# Antibody recognition of a charged helix and its neighboring loops in a DUF3562 protein

The site on this DUF3562 domain-containing protein from Actinomycetes posed a problem of mixed chemistry. Acidic and basic side chains lay among small hydrophobic ones, so an antibody Fv had to cover nonpolar surface while finding partners for the charges it shielded from water. All structures and outcomes described here were computed, and none was tested experimentally.

Target sequence: MDRADEMRALTDVRARLQEHFPQLDADVVEAAVRLAHSELTGPVRDFVPVLVEHAARDRLAFAVRDDTGGGGPTPAAATDG

Starting design: VH: EVQLVESGGGLIQPGGSLRLSCAASGLTLEDYGMHWVRQAPGKGLEWVSVLYTSGSPSYADSVKGRFTISRNNSKNTLYLQMNSLRAEDTAIYYCARFDTIALDSWGQGTLVTVSS VL: DIQMTQSPSSVSASVGDRVTITCRASQGIGRLVAWYQQKPGKAPQLLIYAASTLESGVPPRFSGSGSGTDFTLTITSLQPEDFASYYCQQAGKGPPRTFGGGTKVEIK

Here is the predicted structure of the unmutated complex.
Amino acid sequence: MDRADEMRALTDVRARLQEHFPQLDADVVEAAVRLAHSELTGPVRDFVPVLVEHAARDRLAFAVRDDTGGGGPTPAAATDG
Amino acid sequence: EVQLVESGGGLIQPGGSLRLSCAASGLTLEDYGMHWVRQAPGKGLEWVSVLYTSGSPSYADSVKGRFTISRNNSKNTLYLQMNSLRAEDTAIYYCARFDTIALDSWGQGTLVTVSS
Amino acid sequence: DIQMTQSPSSVSASVGDRVTITCRASQGIGRLVAWYQQKPGKAPQLLIYAASTLESGVPPRFSGSGSGTDFTLTITSLQPEDFASYYCQQAGKGPPRTFGGGTKVEIK
Repeated sequence: MDRADEMRALTDVRARLQEHFPQLDADVVEAAVRLAHSELTGPVRDFVPVLVEHAARDRLAFAVRDDTGGGGPTPAAATDG
Repeated sequence: EVQLVESGGGLIQPGGSLRLSCAASGLTLEDYGMHWVRQAPGKGLEWVSVLYTSGSPSYADSVKGRFTISRNNSKNTLYLQMNSLRAEDTAIYYCARFDTIALDSWGQGTLVTVSS
Repeated sequence: DIQMTQSPSSVSASVGDRVTITCRASQGIGRLVAWYQQKPGKAPQLLIYAASTLESGVPPRFSGSGSGTDFTLTITSLQPEDFASYYCQQAGKGPPRTFGGGTKVEIK
């Protein structure tokens, strides 16, 4: 995989991640992909898009995780006015 | 070291225009979502605009139609064109870089005063 | 649009005190909260992103917690340099990237 093919594949990665995380703004998805990509320095490039997608997905999943999942919905939260 | 330096602020009458600049060093602006945030004297922070890496912008409702965010990649500089200025636009204007899920780098700000 | 309701608006505290600041989002935002510190006459600086992750160089006396709608910034042993204003922000759910109203931490 050459660099141009790698960059095209990363565009597809961003699009899939954006679709999977529709609540996230585009610059969050872009930053996660860029960070994951910048961390890959090995000589074998054929797996870069898959590794980037996996690492970026994990980062984004953490950012959206709601640990209050066992609790019921909170009433409208305008009590601190 | 990342540095963002705003300029172009000043005193202007209502209805006037100003263009703010944010010169960046230690980062390539086009690789990041870049934001403008303002702070009226004695008040809190107010988000104004973002320019995404794609070149697509978004704006707060209070400035939509009057302000335009842009960049010049060869000068590594972000801009905010502000038209039809109002007294409520008086603020310190900061540029900031978005990385991951926060504004991790900020400039020192430039003051815009809109007064008749 | 997501509203961020921050409290208290100010707190008077002594060096060594524990200070707790809260922020409530008008709808669930996961962990998409950032916290900023602003000293008088200075630009804001990032303290915490993703609700609980400290930015590089931030002292461990700062901590963040929460997810969903309710978020907390805690300073466990207030130091002289911590007298500042603090802001939460919904930082990733799309524009507008709304800030809380701020909390001024003042010396008692």

Residues are numbered sequentially along each chain, rather than by an antibody convention. In the starting model, the heavy chain faced the target helix bearing D27, V28, E30 and R34, together with the preceding D25. The light chain shared D25 and D27 and reached across to target residues F62 through D67.

## The CDR-H1 and CDR-H2 face

The first trial substituted T to L at heavy-chain position 53, with a beneficial predicted effect on affinity. The threonine had packed against target E30 and hydrogen-bonded to it. Leucine kept the packing, bonded to E30 through its backbone and also reached target R14, suggesting that a longer aliphatic side chain suited the carbon stems of these charged residues. This became the best design so far.

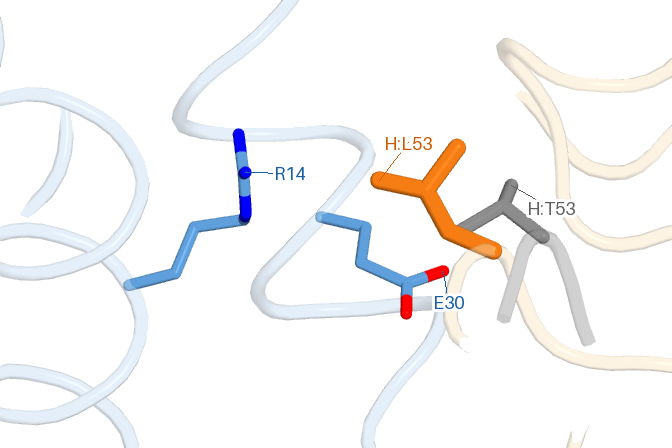
T to L at heavy-chain position 53 beside target R14 and E30, with the old side chain gray, the new one orange and target residues blue. Each close-up shows one of several predicted models, with close polar atoms joined by dashes; the description keeps to bonds found in a majority of the models.

Once Y to D at heavy-chain position 52 was in the sequence, predicted affinity was far lower. Tyrosine had hydrogen-bonded to target D25 and rested against D25, A26 and D27, whereas aspartate made no stable contact. The bond from heavy-chain H35 to D27 also disappeared. Removing the ring while placing a carboxylate near two others probably accounted for the decline.

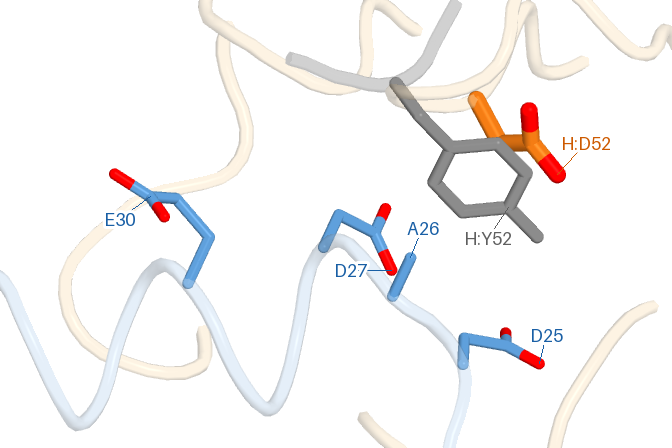
Y to D at heavy-chain position 52, with target D25, A26, D27 and E30.

With G to K at heavy-chain position 33 and I to A at heavy-chain position 101, the modeled interaction was severely undermined. No reliable pose emerged. Glycine had only grazed target D27 and E30, and isoleucine had packed against V28. Lysine may have been too large despite its complementary charge, though the shortened side chain at 101 could also have contributed.

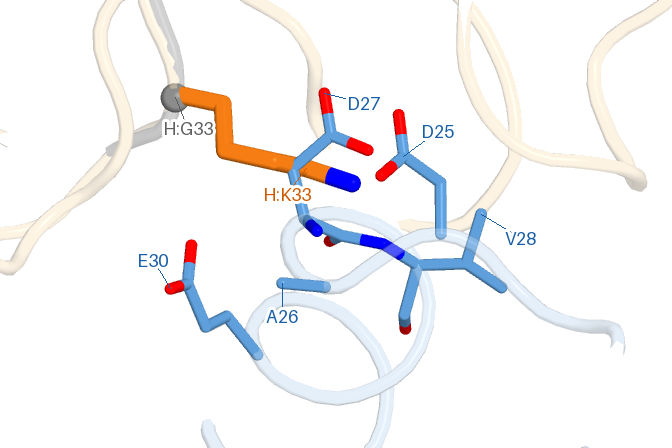
G to K at heavy-chain position 33, superposed on the earlier pose near target D27 and E30.

## CDR-L1 and the heavy-chain contacts

Given F to D at heavy-chain position 98 and R to I at light-chain position 31, the antibody was expected to bind far worse. Its placement became uncertain. The phenylalanine had covered target D27, V28 and A31, while the arginine had formed a salt bridge with D67 and hydrogen bonds to the backbone of F62 and R65. Either an acid near D27 or a side chain unable to donate those bonds could have been responsible.

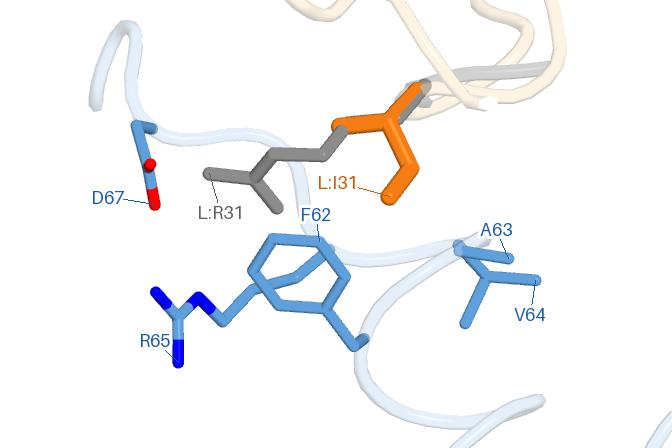
R to I at light-chain position 31, superposed on the earlier pose near target F62, R65 and D67.

The next trial combined D to Q at heavy-chain position 31 with R to H at light-chain position 31, and essentially no effect on affinity was predicted. The heavy-chain salt bridge to target R34 gave way to a backbone hydrogen bond. Histidine preserved the bonds to the target backbone, hydrogen-bonded to D67 and avoided arginine's like-charge approach to R65. Neutral polar groups thus appeared adequate, although opposing effects may have canceled. The best design so far was retained.

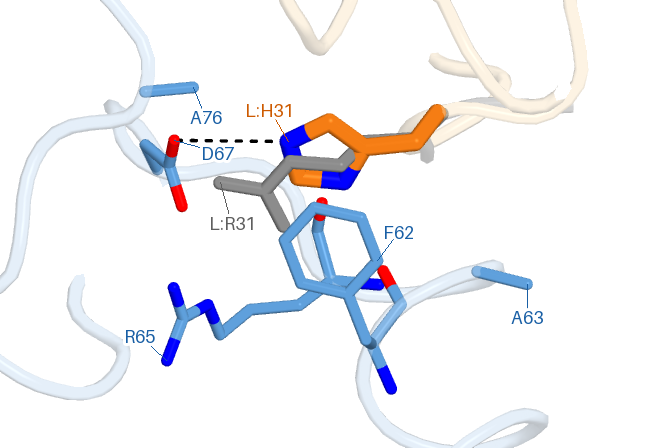
R to H at light-chain position 31, with target F62, A63, R65 and D67.

Once the heavy chain carried G to M at position 33 and Y to V at position 52, computed affinity fell steeply. The complex could not be modeled with confidence. Valine lacked the ring and hydroxyl that had engaged target D25 through D27, and methionine may have crowded the same patch; the trial did not separate these possibilities.

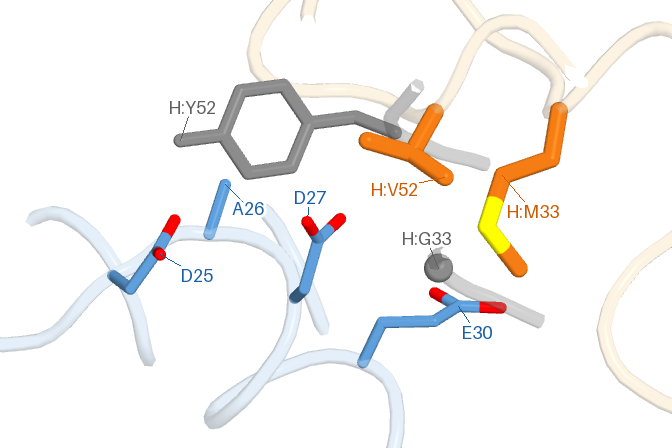
Y to V at heavy-chain position 52 and G to M at heavy-chain position 33, with target D25, A26, D27 and E30.

Owing to L to F at heavy-chain position 53 and R to F at light-chain position 31, the predicted interaction was greatly weakened. No dependable binding geometry was found. A rigid ring may have fitted poorly where leucine had met target R14 and E30, and the light-chain phenylalanine could not supply the side-chain hydrogen bonds that both arginine and histidine had made.

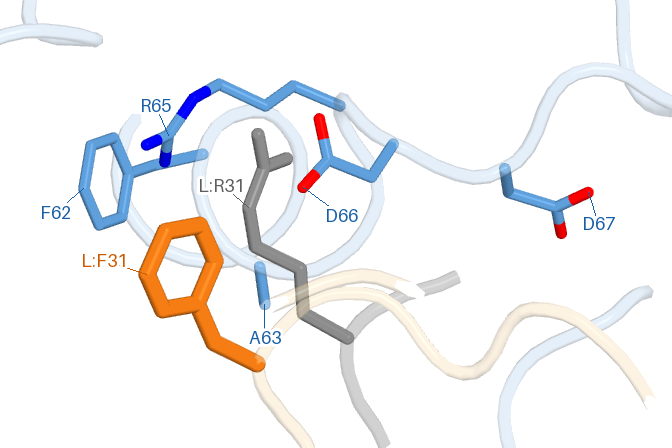
R to F at light-chain position 31, with target F62, A63, R65 and D67.

## Packing between target Q23 and V28

With G to A at heavy-chain position 33 and K to M at light-chain position 93, the antibody was predicted to bind better. Alanine packed against target D27, which glycine had scarcely reached, and methionine kept lysine's contact with Q23 without its charge. The methyl group may have filled a small gap, but neither substitution was tested alone. Both were carried into the new best design so far.

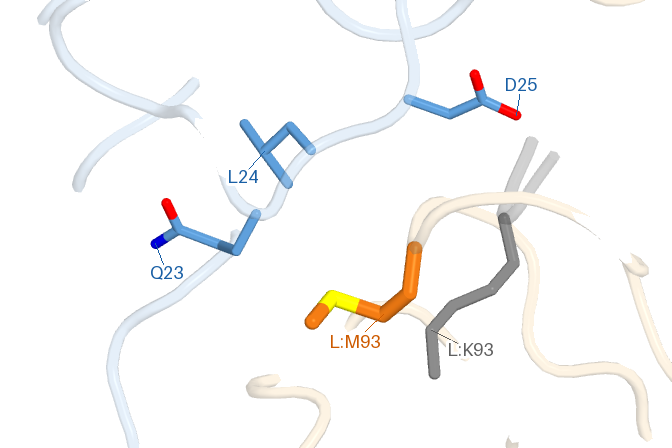
K to M at light-chain position 93, with target Q23, L24 and D25.

The predicted effect of A to R at heavy-chain position 33 was strongly detrimental. Where alanine had sat against target D27, arginine left the complex without a credible pose. Together with the lysine and methionine variants, this single substitution suggested that limited space outweighed any attraction to the nearby acids.

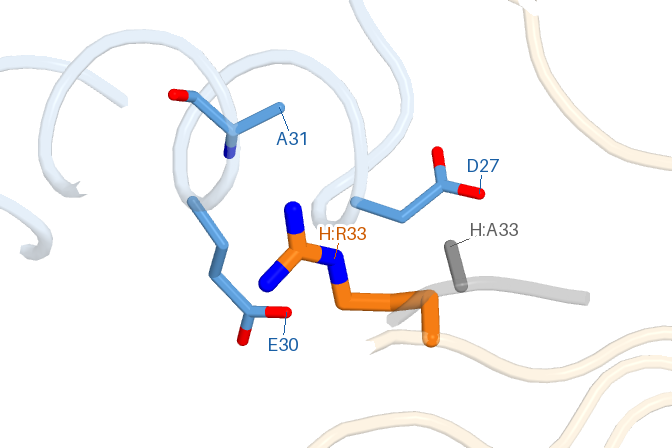
A to R at heavy-chain position 33, with target D27, E30 and A31.

Once L to Y at light-chain position 32 was introduced, expected affinity was lower. Tyrosine retained leucine's packing on target L24 and A63 and added V28 and V64, while light-chain M93 gained L24. These broader contacts did not explain the decline.

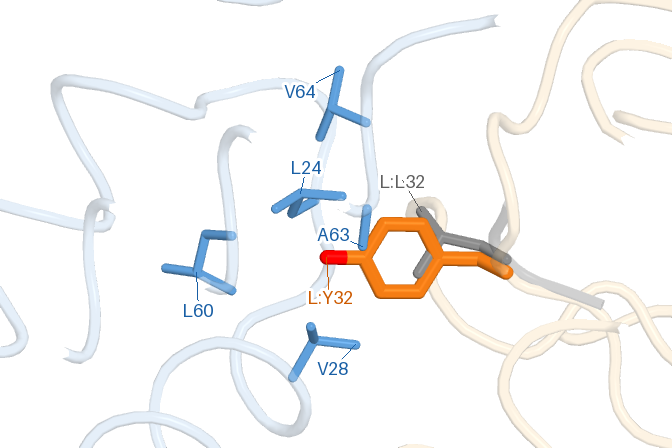
L to Y at light-chain position 32, with target L24, V28, A63 and V64.

## The CDR3 loops and their surroundings

Through F to V at heavy-chain position 98 and R to H at light-chain position 97, the modeled interaction was heavily compromised. Valine still touched target D27 but lost V28 and A31. Histidine merely packed against D25, where arginine had formed salt bridges to both D25 and D27. New contacts from heavy-chain D99 and T100 to target R34 and L35 apparently could not compensate.

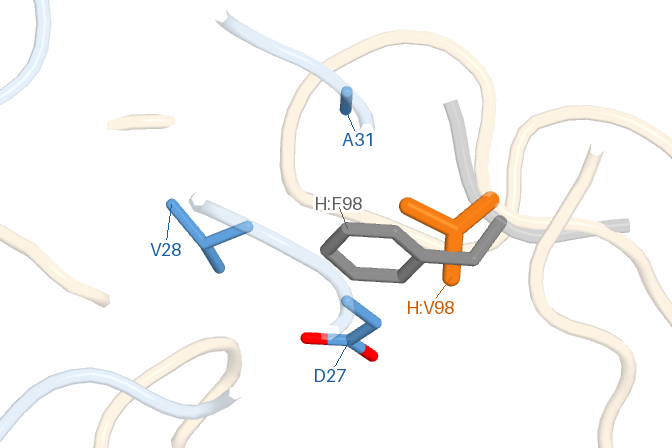
F to V at heavy-chain position 98, with target D27, V28 and A31.

Given G to V at light-chain position 92, the antibody was predicted to bind worse. The backbone-to-backbone hydrogen bond with target D25 survived, while light-chain L32 lost contact with L24. A branched side chain may have strained this part of CDR-L3, although the contacts alone did not establish that.

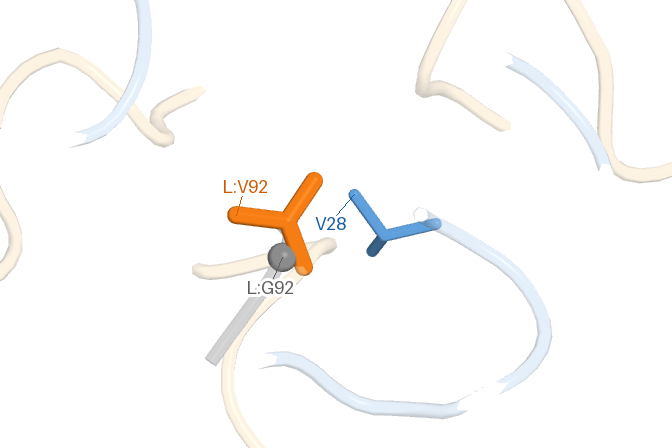
G to V at light-chain position 92, with target V28.

For F to K at heavy-chain position 98 with R to H at light-chain position 97, the computed effect on affinity was detrimental. Lysine took over the salt bridges to target D25 and D27, but packing on V28 and A31 vanished, the pose shifted, and heavy-chain L53 lost its bond to E30. The decline was smaller than with valine and the same histidine, suggesting that restoring a positive charge offered partial compensation.

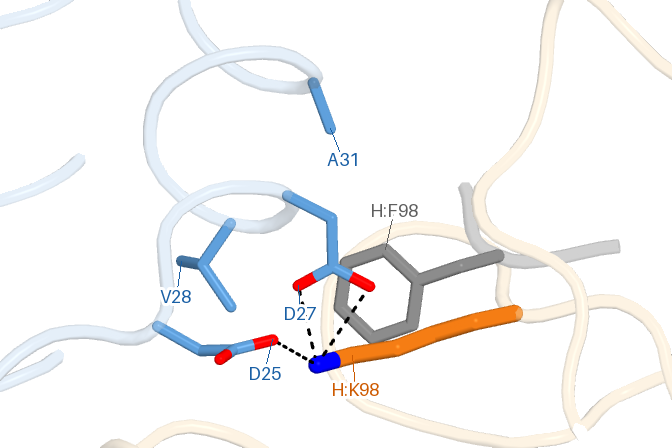
F to K at heavy-chain position 98, with target D25, D27, V28 and A31.

Once I to Q at heavy-chain position 101 and P to V at light-chain position 95 were present, predicted affinity was higher. Both positions remained peripheral: glutamine brushed target R59 as well as the A63 that isoleucine had skimmed, and valine, like proline, lay just within reach of D25. Light-chain M93 gained packing on V64, while light-chain R31 and L32 lost packing on A63 and L24, respectively. These changes gave no clear explanation, and neither substitution could be credited alone. The pair entered the best design so far.

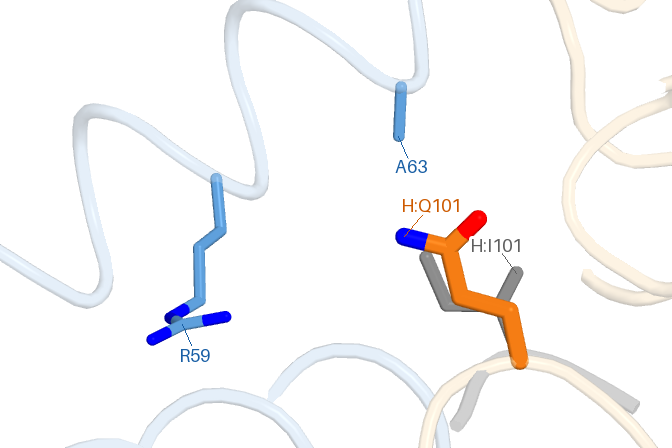
I to Q at heavy-chain position 101, with target R59 and A63.

As a result of Y to N at heavy-chain position 32 and G to N at light-chain position 94, the predicted interaction was weakened. Tyrosine had packed against and hydrogen-bonded to target R34, which asparagine hardly reached, and heavy-chain R97 now lay near that like charge. Light-chain position 94 remained marginal to the interface. Lost coverage of R34 was a plausible cause, though the loss of a flexible glycine could also have mattered.

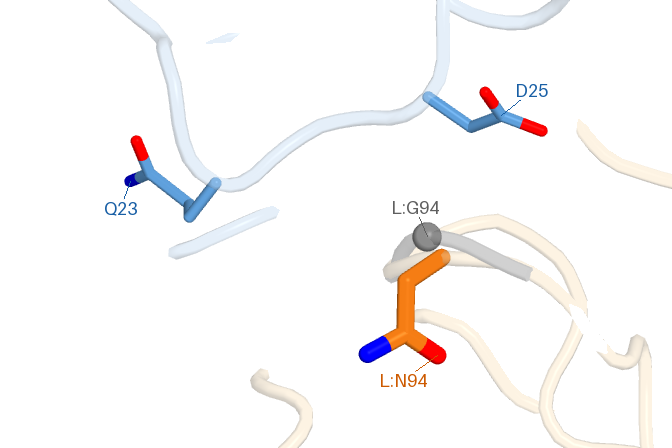
G to N at light-chain position 94, with target Q23 and D25.

With G to K at light-chain position 92, the antibody was expected to bind far worse. Glycine had bonded to the backbone of target D25, whereas the lysine variant yielded no trustworthy pose. As with valine, the result suggested little tolerance for a bulky side chain here.

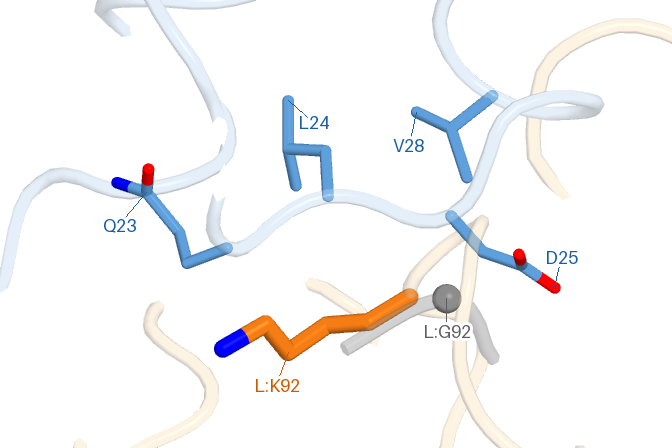
G to K at light-chain position 92, superposed on the earlier pose near target Q23, L24, D25 and V28.

## Requirements of the site

The best design overall came from the fourteenth trial and carried heavy-chain A33, L53 and Q101 with light-chain M93 and V95. It had a confidently modeled interface and was predicted to bind far better than the starting design.

Final design: VH: EVQLVESGGGLIQPGGSLRLSCAASGLTLEDYAMHWVRQAPGKGLEWVSVLYLSGSPSYADSVKGRFTISRNNSKNTLYLQMNSLRAEDTAIYYCARFDTQALDSWGQGTLVTVSS VL: DIQMTQSPSSVSASVGDRVTITCRASQGIGRLVAWYQQKPGKAPQLLIYAASTLESGVPPRFSGSGSGTDFTLTITSLQPEDFASYYCQQAGMGVPRTFGGGTKVEIK

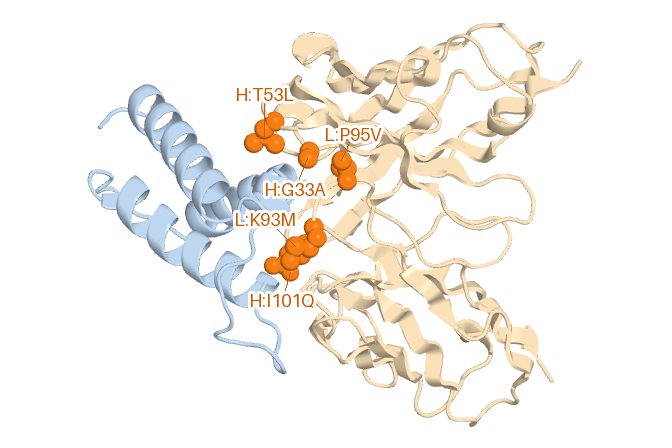
The final complex, with the target pale blue, the antibody pale orange and side chains differing from the start shown as orange spheres.

The predictions favored enclosing target D25 and D27 with a positive charge at light-chain R97, hydrogen-bonding groups at heavy-chain H35 and Y52, and an aromatic ring at heavy-chain F98 that extended over V28 and A31. Along the helix, they favored leucine at heavy-chain 53 against E30, and retained heavy-chain Y32 and D99 against R34. Light-chain 31 appeared to need a hydrogen-bond donor, arginine or histidine, for the F62 to D67 segment, while the aliphatic light-chain L32 and M93 covered A63, Q23, L24 and V64.

Small residues were preferred at two positions: alanine or glycine at heavy-chain 33, and glycine at light-chain 92. The predictions argued against long side chains at either, even positively charged ones, against an acid at heavy-chain 52, and against tyrosine at light-chain 32. On the evidence of paired substitutions, they also disfavored replacing the aromatic residues at heavy-chain 32 and 98 or making light-chain 31 nonpolar.